The target is tubulin-specific chaperone A from Schizosaccharomyces pombe.

Target sequence: MSNTVRSLVIKTNVVKRIIKDVELAHIDINEAEKRVQSKIDNGEDSAEIEHQKFVLKKHLEALPDALVRLRNATNDLESISSDSAYEGTPELEQANEYLEKAKEVIEKEQTNFPTNGYH

Starting nanobody, numbered sequentially: QVQLQESGGGLVQAGGSLRLSCTTSGFLGGIKAMSWFRQAPGEEREFVGAITLKVDVAYYADSVKGRFTISRDNAKNTFYLQMNSLKTEDTAVYYCAASRSYVPMDYAVDYWGQGTQVTVSS

This is the structural model for those sequences.
């Protein structure tokens, strides 16, 4: 395996891992929000409710880092994937699969309204 | 349809404090977070902080943690950004935003306010 193909595999695996991190971040946020709401509805102790709010806050704060990392890793993989030396390799096929998955994750985060013209 | 109106911007000395307000009107169904963004001249709009509407949990960008606080007054349909220990790099147009998502990125915002200028002098 050439050094260039090895770099492609490494960057593909970085994107794959970050996609999972984003998925887990959304799951963690939803579960933590449900726990906070349930404990409020059940009239549980205020210290326990504040602890669960802190847990939710930690999960909410983790999402921006994961999304920035995903965008950066996706751009990096896309840049290296353009080299014609990879054409026809199974490593490029896998890289393109994860680029498509990453774009789907990023698009799912977008709203029904387009970002205004600040770009 | 949600409409957002910011107020409270102005000129303040470094080290000072300022409180921004965002008054909401219209139906907030489906909105998960109210947030603040800011944009300095020639820069992209950046996330400042948000508060979740279901359970009122606030979260912030690292650059403002410990200095800025988001709160809300449901009786007045108003969200606040309390800014303390202001620095010249906090100078920007500040935008109130409403989102169906917790994602702290401008592309995830459903509704924007018009913005209010904050200028921090040295």
């Amino acid at each position: 395996m050439s050094n260039t193909v090895r770099s492609l595999v490494i960057k593909t695996n970085v994107v794959k891992r970050i996609i999972k991190d984003v998925e887990l971040a959304h799951i963690d946020i939803n579960e933590a929000e449900k726990r906070v709401q349930s404990k409020i509805d059940n009239g549980e102790d205020s210290a326990e409710i504040e602890h669960q709010k802190f847990v939710l806050k930690k999960h909410l704060e983790a999402l921006p880092d994961a999304l920035v990392r995903l965008r950066n890793a996706t751009n990096d993989l896309e840049s290296i994937s353009s080299d014609s030396a990879y054409e026809g390799t199974p490593e490029l096929e896998q890289a393109n699969e994860y680029l498509e998955k990453a774009k789907e994750v990023i698009e799912k985060e977008q709203t029904n309204f387009p970002t205004n013209g600040y770009h | 349809q949600v409409q957002l109106q910011e107020s409270g911007g102005g000129l303040v000395q470094a080290g000072g404090s300022l409180r921004l307000s965002c008054t909401t009107s219209g139906f907030l169904g489906g909105i998960k977070a109210m947030s603040w963004f800011r944009q300095a001249p020639g820069e992209e709009r950046e996330f400042v902080g948000a508060i979740t509407l279901k359970v009122d949990v606030a979260y912030y960008a690292d650059s403002v943690k410990g200095r800025f606080t988001i709160s809300r007054d449901n009786a007045k349909n108003t969200f606040y950004l309390q800014m303390n220990s202001l620095k010249t790099e906090d100078t920007a147009v500040y935008y109130c935003a409403a989102s169906r998502s917790y994602v702290p990125m401008d592309y995830a915002v459903d509704y924007w306010g018009q913005g209010t200028q904050v200028t921090v002098s040295s």

All structures and changes in binding below are computed predictions, unconfirmed by measurement.

## Step 1: CDR2 and CDR3 together

Q: The binder's K54 rests on target E33 and Q37, V55 on V36 and Q37, and V103 on L67 and E109, while M105 only grazes the surface. Is K54→N + V55→T + V103→I + M105→L predicted to hold on as well as the start?

A: No, far less well. N54 keeps only faint contact and T55 loses target Q37, though I103 retains its partners and L105 meets target V68. A looser CDR2 may contribute. The start remains the incumbent, the best design so far.

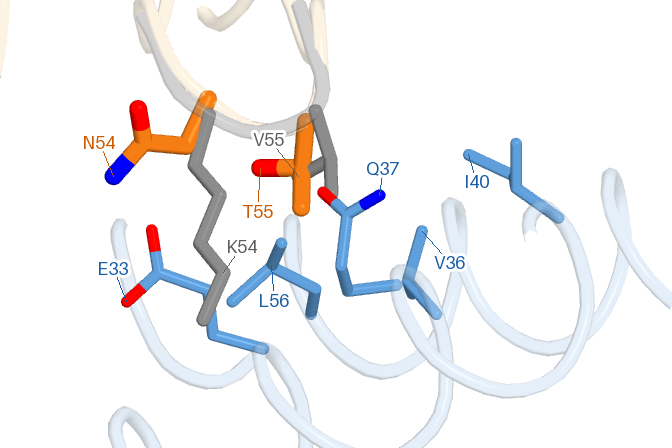
V55→T and K54→N near target E33, V36 and Q37, with old side chains gray, new ones orange and target residues blue. The close-ups each come from a single predicted structure, whose polar contacts are dashed; the text counts only contacts that most of the models share.

## Step 2: Two tyrosines and CDR2

Q: In CDR3, Y102 touches target I29 and L60 and hydrogen-bonds to E33, while Y107 lies against E109 and Q110. True or false: K54→S + V55→T + Y102→L + Y107→F strengthens predicted binding.

A: False; it is essentially unchanged. L102 touches only target E33, but S54 hydrogen-bonds to Q37, and the backbones of T55 and F107 bond to target K53 and T111. Gains and losses plausibly cancel.

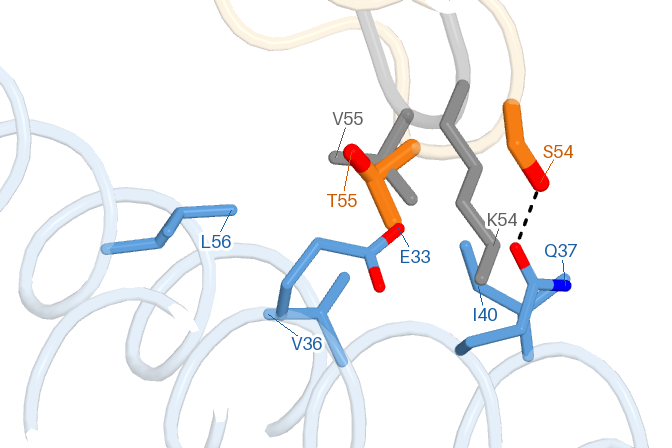
V55→T and K54→S beside target E33, V36 and Q37.

## Step 3: An acid at 107

Q: The binder's K54 and Y107 both lie on target helices, A58 skims target K57, and D56 has no steady partner. Is it correct that K54→S + D56→G + A58→T + Y107→E outperforms the incumbent in modelled binding?

A: Incorrect; it underperforms. E107 forms a salt bridge with target R71, and S54 and T58 gain hydrogen bonds. But the binder shifts and its Y59 leaves target E61, which may outweigh those gains.

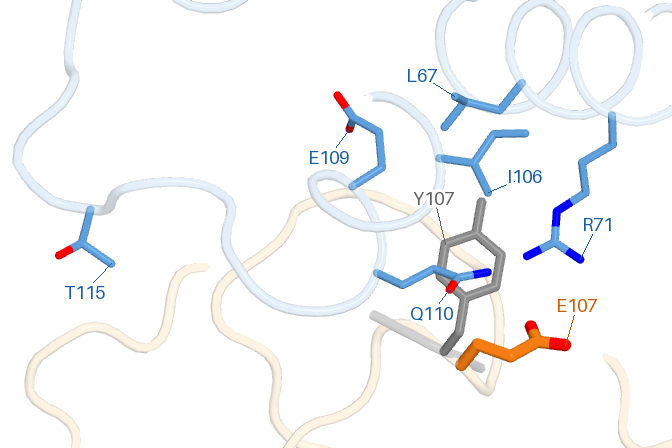
Y107→E near target R71, E109 and Q110.

## Step 4: Threonine at 108

Q: In CDR3, A108 brushes target E109 and T111. Does A108→T favour predicted binding or disfavour it?

A: Disfavours it. Threonine makes only glancing contacts, and neighbouring Y107 loses target E109. The branched side chain may disturb the loop's shape.

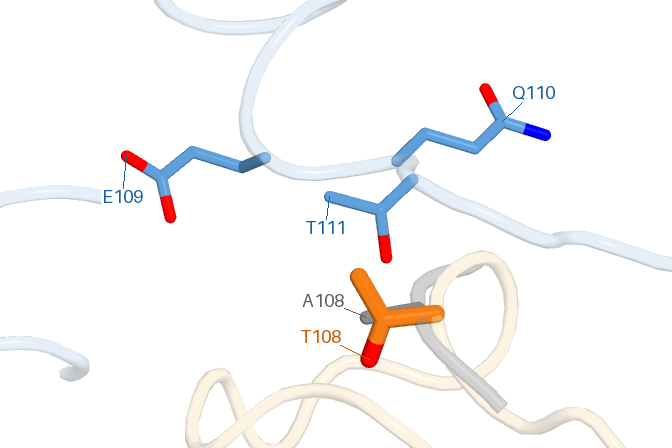
A108→T beside target E109, Q110 and T111.

## Step 5: A ring at 106

Q: D106 in CDR3 has no lasting target contact. Is D106→Y a predicted improvement over the incumbent?

A: No, it's a step backward. Y106 makes extensive contacts along target residues 104 to 109, but binder Y102 loses L60, P104 loses P64 and Y107 loses E109. The ring seems to draw the loop away from more useful packing.

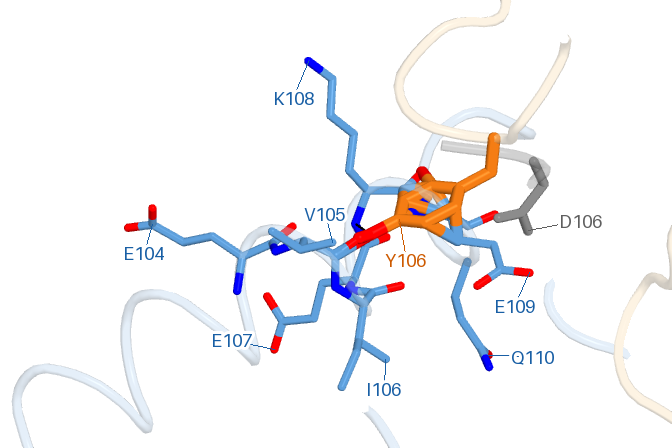
D106→Y along target E104 to Q110, with the old binder laid onto the new pose.

## Step 6: Resizing CDR3 side chains

Q: The binder's V103 sits on target L67 and E109, M105 skims P64, L67 and V68, and Y107 meets E109 and Q110. Is V103→L + M105→I + Y107→G expected to hold on as well as before?

A: Yes, and slightly better, so it becomes the incumbent. L103 reaches target H26 and L67, I105 settles on L67 and I106, and G107 makes little contact. Binder F47 and V57 also gain target P64 and L60. Better hydrophobic packing is a likely reason, though no single mutation can take credit.

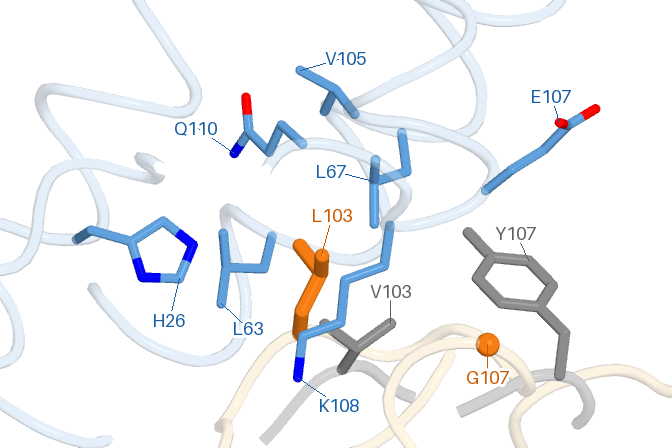
V103→L and Y107→G near target H26, L67 and E107.

## Step 7: Around the proline

Q: The binder's Y59 covers target L60 and E61, P104 nestles against L63, P64 and L67, and I105 touches L67 and I106. True or false: Y59→F + P104→V + I105→Q strengthens computed binding.

A: False; it gets weaker. F59 loses target E61 and V104 leaves the hydrophobic patch, although Q105 touches it and adds a backbone bond to target E109. Losing proline's fit may be part of the cost.

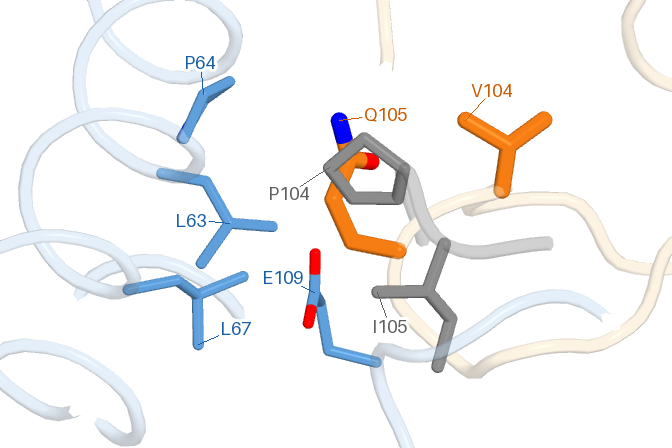
I105→Q and P104→V near target L63, P64 and L67, with the old binder overlaid on the new pose.

## Step 8: Acids in CDR3

Q: The binder's T52 touches target L60, L103 and I105 share L67, and A108 has no steady partner. Is it correct that T52→N + L103→D + I105→D + A108→E is predicted to outperform the incumbent?

A: Incorrect; it underperforms. Despite new hydrogen bonds, both aspartates lie against target L67, and D103 approaches the like-charged E109. Burying acids on a greasy surface is probably costly.

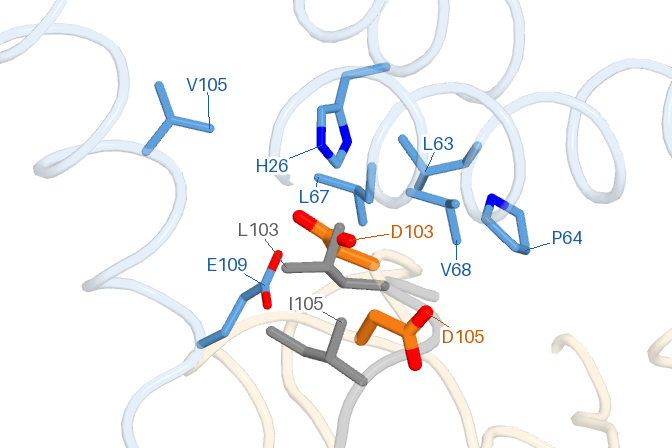
L103→D and I105→D near target L63, L67 and E109.

## Step 9: Lysine at 102

Q: The binder's K54 touches target E33 and Q37, Y59 covers L60 and E61, and Y102 spans I29, E33 and L60. Does K54→S + Y59→M + Y102→K favour or disfavour modelled binding?

A: Disfavours it, strongly. S54 hydrogen-bonds to target E33, but M59 keeps only E61, and K102 merely grazes N30. Uncovering target L60 is a plausible cause.

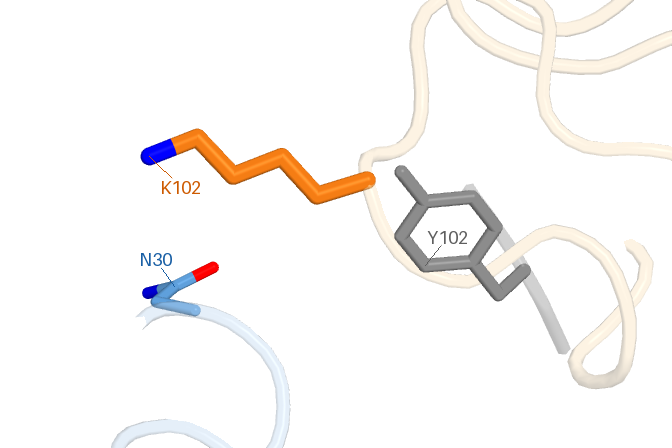
Y102→K near target N30, with the old binder overlaid on the new pose.

## Step 10: Serine at 104

Q: The binder's P104 and I105 sit on the patch around target L67, while D56 and D110 lack steady contacts. Is D56→S + P104→S + I105→M + D110→N an improvement in predicted binding?

A: No, it's a setback. M105 touches target L67 and R71, and N110 gains T111 and F113, but S104 keeps only P64. Serine probably cannot replace proline's packing.

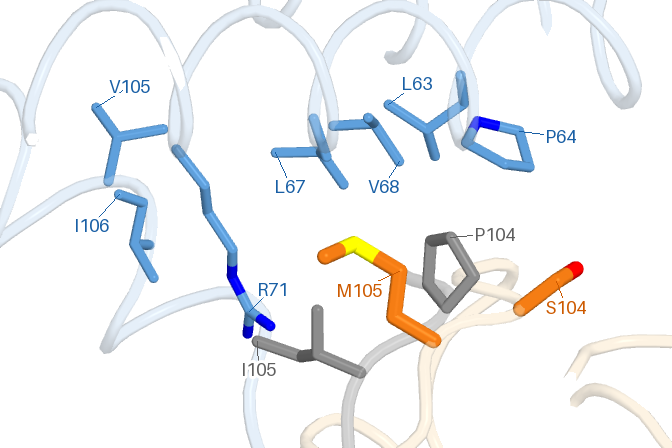
I105→M and P104→S near target P64, L67 and R71.

## Step 11: Histidine at 55

Q: V55 in CDR2 touches target V36, and its backbone bonds to K53. Is V55→H predicted to hold on as well as before?

A: Yes, just as well, so the incumbent stays. Histidine keeps both contacts and adds a hydrogen bond to target Q37. Packing lost elsewhere may offset that gain.

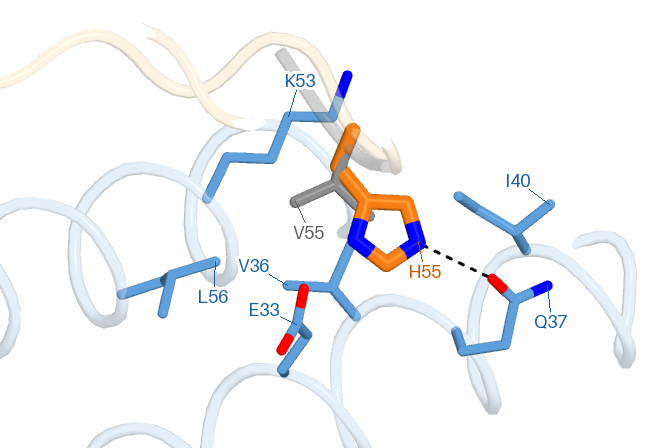
V55→H beside target V36, Q37 and K53.

## Step 12: Glycine at 104

Q: The binder's P104 lies on target L63, P64 and L67, whereas M34 and D106 have no firm partners. True or false: M34→I + P104→G + D106→E strengthens predicted binding.

A: False; it weakens. G104 scarcely reaches target P64, I34 stays out of contact, and E106 meets target G117 and Y118. Glycine likely gives up both packing and loop stiffness.

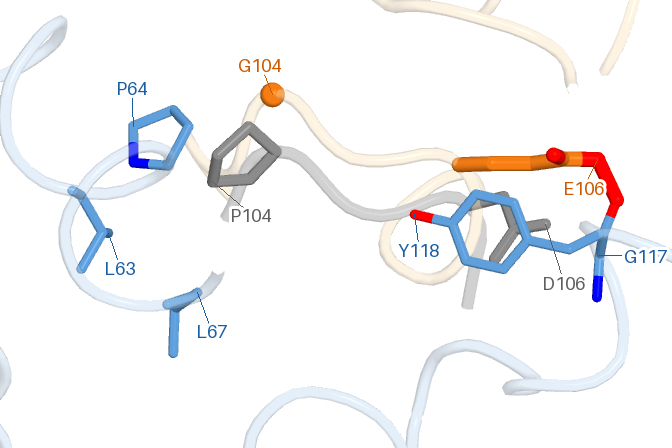
P104→G and D106→E with target P64, G117 and Y118.

## Step 13: Tryptophan at 59

Q: Y59 in CDR2 rests on target L60 and E61. Is it correct that Y59→W outperforms the incumbent in computed binding?

A: Incorrect; it underperforms. Tryptophan adds target K57, but the binder moves, taking its F47 off target P64 and its T52 and V57 off L60. The larger ring may crowd out other contacts.

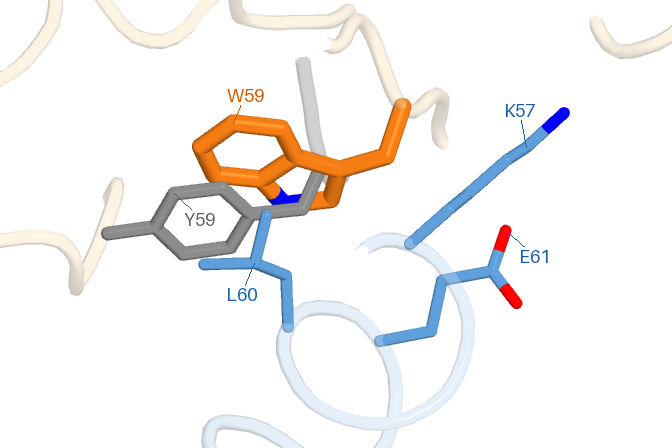
Y59→W against target K57, L60 and E61.

## Step 14: An acid at 55

Q: The binder's V55 touches target V36, the backbones of V55 and A58 bond to target K53 and K57, and binder L53 and D106 lack steady contacts. Does L53→I + V55→D + A58→T + D106→E favour or disfavour predicted binding?

A: Favours it, and all four mutations join the incumbent. D55 forms a salt bridge with target K53, T58 keeps the backbone bond, E106 meets target Q110, and I53 remains out of contact. In the shifted pose, binder K32 pairs with target E33. Better charge matching may explain the gain, but the mutations' effects cannot be separated.

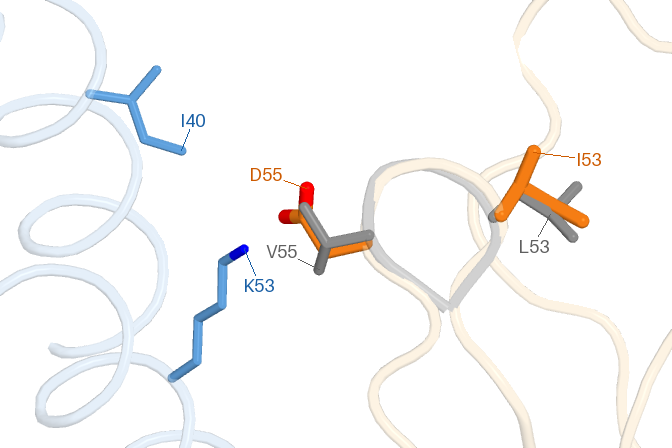
V55→D and L53→I near target I40 and K53, with the old binder overlaid on the new pose.

## Step 15: Replacing two aspartates

Q: The binder's D55 pairs with target K53, D56 has no steady contact, S101 brushes H119, and I105 lies on L63 and E109. Is D55→T + D56→G + S101→V + I105→L a predicted improvement?

A: No, it's a large step backward. T55, V101 and L105 all find packing partners, but the salt bridges to target K53 and E33 disappear. The binder may have slipped out of a favourable arrangement.

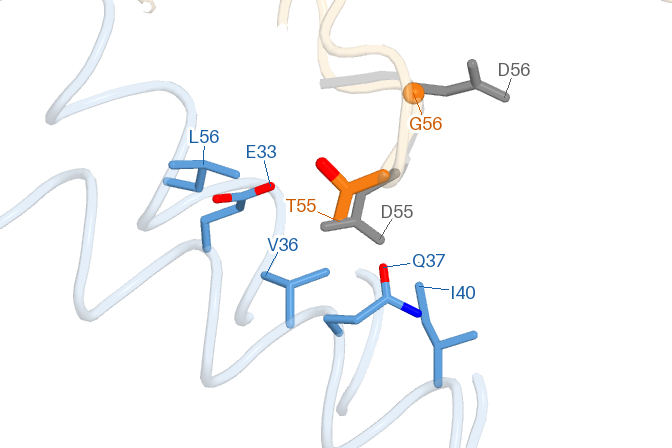
D55→T and D56→G near target E33, V36 and Q37, with the old binder overlaid on the new pose.

## Step 16: Valine at 102

Q: Y102 in CDR3 now lies against target E33, L56 and L60. Is Y102→V expected to hold on as well as before?

A: Yes, and even better, making it the incumbent. Valine keeps target E33 and L60 and gives up L56, without moving the binder. A compact hydrophobic group may fit more easily, though the contacts alone don't explain the gain.

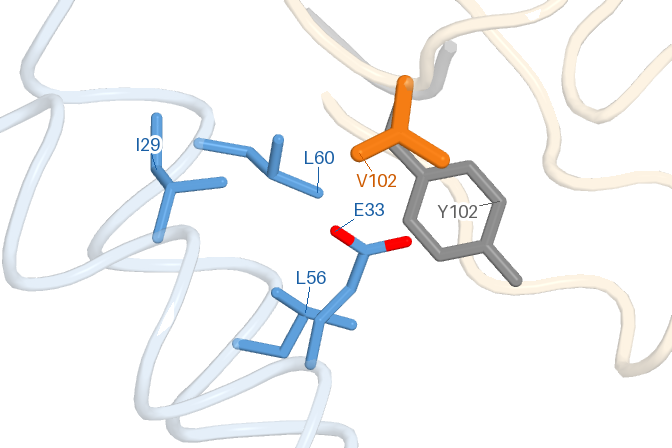
Y102→V among target I29, E33, L56 and L60.

## Step 17: Revisiting 103 and 107

Q: The binder's K54 hydrogen-bonds to target Q37, S101 lacks a partner, L103 touches H26 and I29, and G107 bonds backbone to backbone with E109. True or false: K54→N + S101→V + L103→V + G107→Y strengthens modelled binding.

A: False; it gets far weaker. The binder cannot be placed reliably, so contacts offer no explanation.

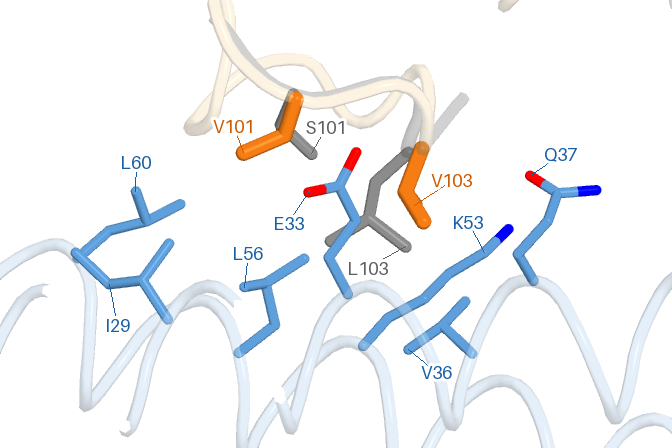
L103→V and S101→V near target I29, E33 and L60, with the old binder overlaid on the new pose.

## Step 18: Glutamine at 55

Q: The incumbent's D55 touches target K53, now without a steady salt bridge. Is it correct that D55→Q is predicted to outperform it?

A: Incorrect; they are on par, and D55 stays. Glutamine touches target V36 and hydrogen-bonds to Q37 and, through its backbone, K53, while binder E44 and G107 lose hydrogen bonds. A negative charge here appears dispensable.

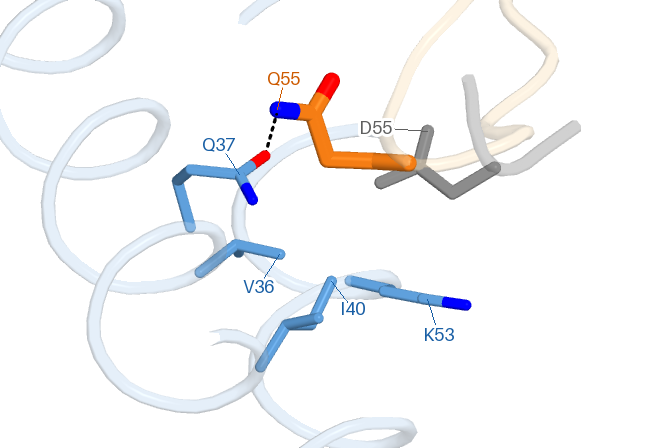
D55→Q beside target V36, Q37 and K53.

## Step 19: Rearranging charges

Q: K32 in CDR1 pairs with target E33, while binder D55 touches K53 and V57 lies against K53 and K57. Does K32→Y + D55→Y + V57→E favour or disfavour predicted binding?

A: Disfavours it, heavily. No trustworthy structure emerges, so the cause is uncertain, although tyrosine cannot keep K32's salt bridge.

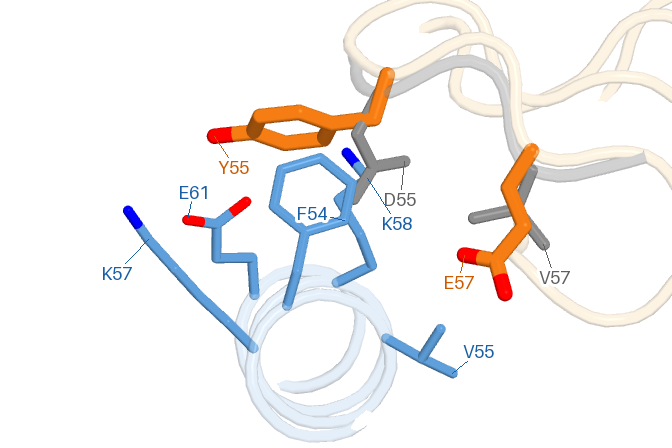
D55→Y and V57→E near target K57, K58 and E61, with the old binder overlaid on the new pose.

## What this target wants

The best design comes from step 16 and carries L53→I + V55→D + A58→T + Y102→V + V103→L + M105→I + D106→E + Y107→G. It is predicted to bind far better than the start, with a confidently modelled interface.

Final sequence: QVQLQESGGGLVQAGGSLRLSCTTSGFLGGIKAMSWFRQAPGEEREFVGAITIKDDVTYYADSVKGRFTISRDNAKNTFYLQMNSLKTEDTAVYYCAASRSVLPIEGAVDYWGQGTQVTVSS

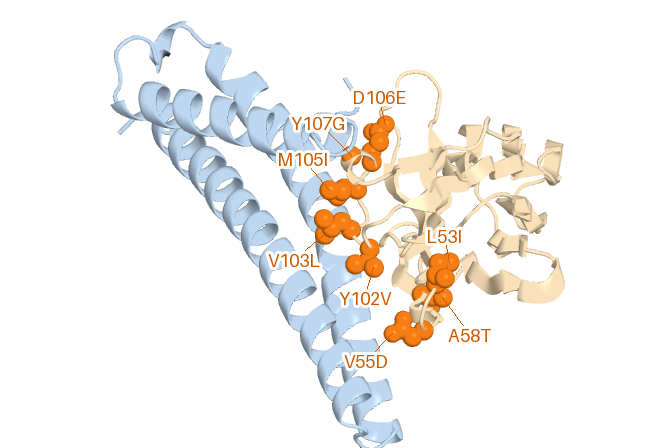
The final complex, with the target pale blue, the binder pale orange and side chains that differ from the start as orange spheres.

The predictions favour a compact, hydrophobic CDR3. V102 sits on target E33 and L60, L103 on H26 and I29, P104 on L60, L63 and P64, and I105 on L63, E109 and F113. G107 adds a backbone bond to target E109. Of the retained mutations, only Y102→V shows its benefit in isolation. Every variant replacing P104 fares worse, though each carries other mutations too.

In CDR2, the predictions favour tyrosine at 59, over target L60 and E61. Position 55 is more forgiving: histidine matches valine in one background, and glutamine matches aspartate in another. Around this core, binder K32, E44 and K65 form salt bridges with target E33, R71 and E61, and binder K54 hydrogen-bonds to Q37.

The predictions disfavour tryptophan at binder position 59, tyrosine at 106, threonine at 108, and the combinations that put charges at 102, 103 or 105. New contacts seem to be a poor trade when they pull the binder off the target's hydrophobic stretch from L60 to P64.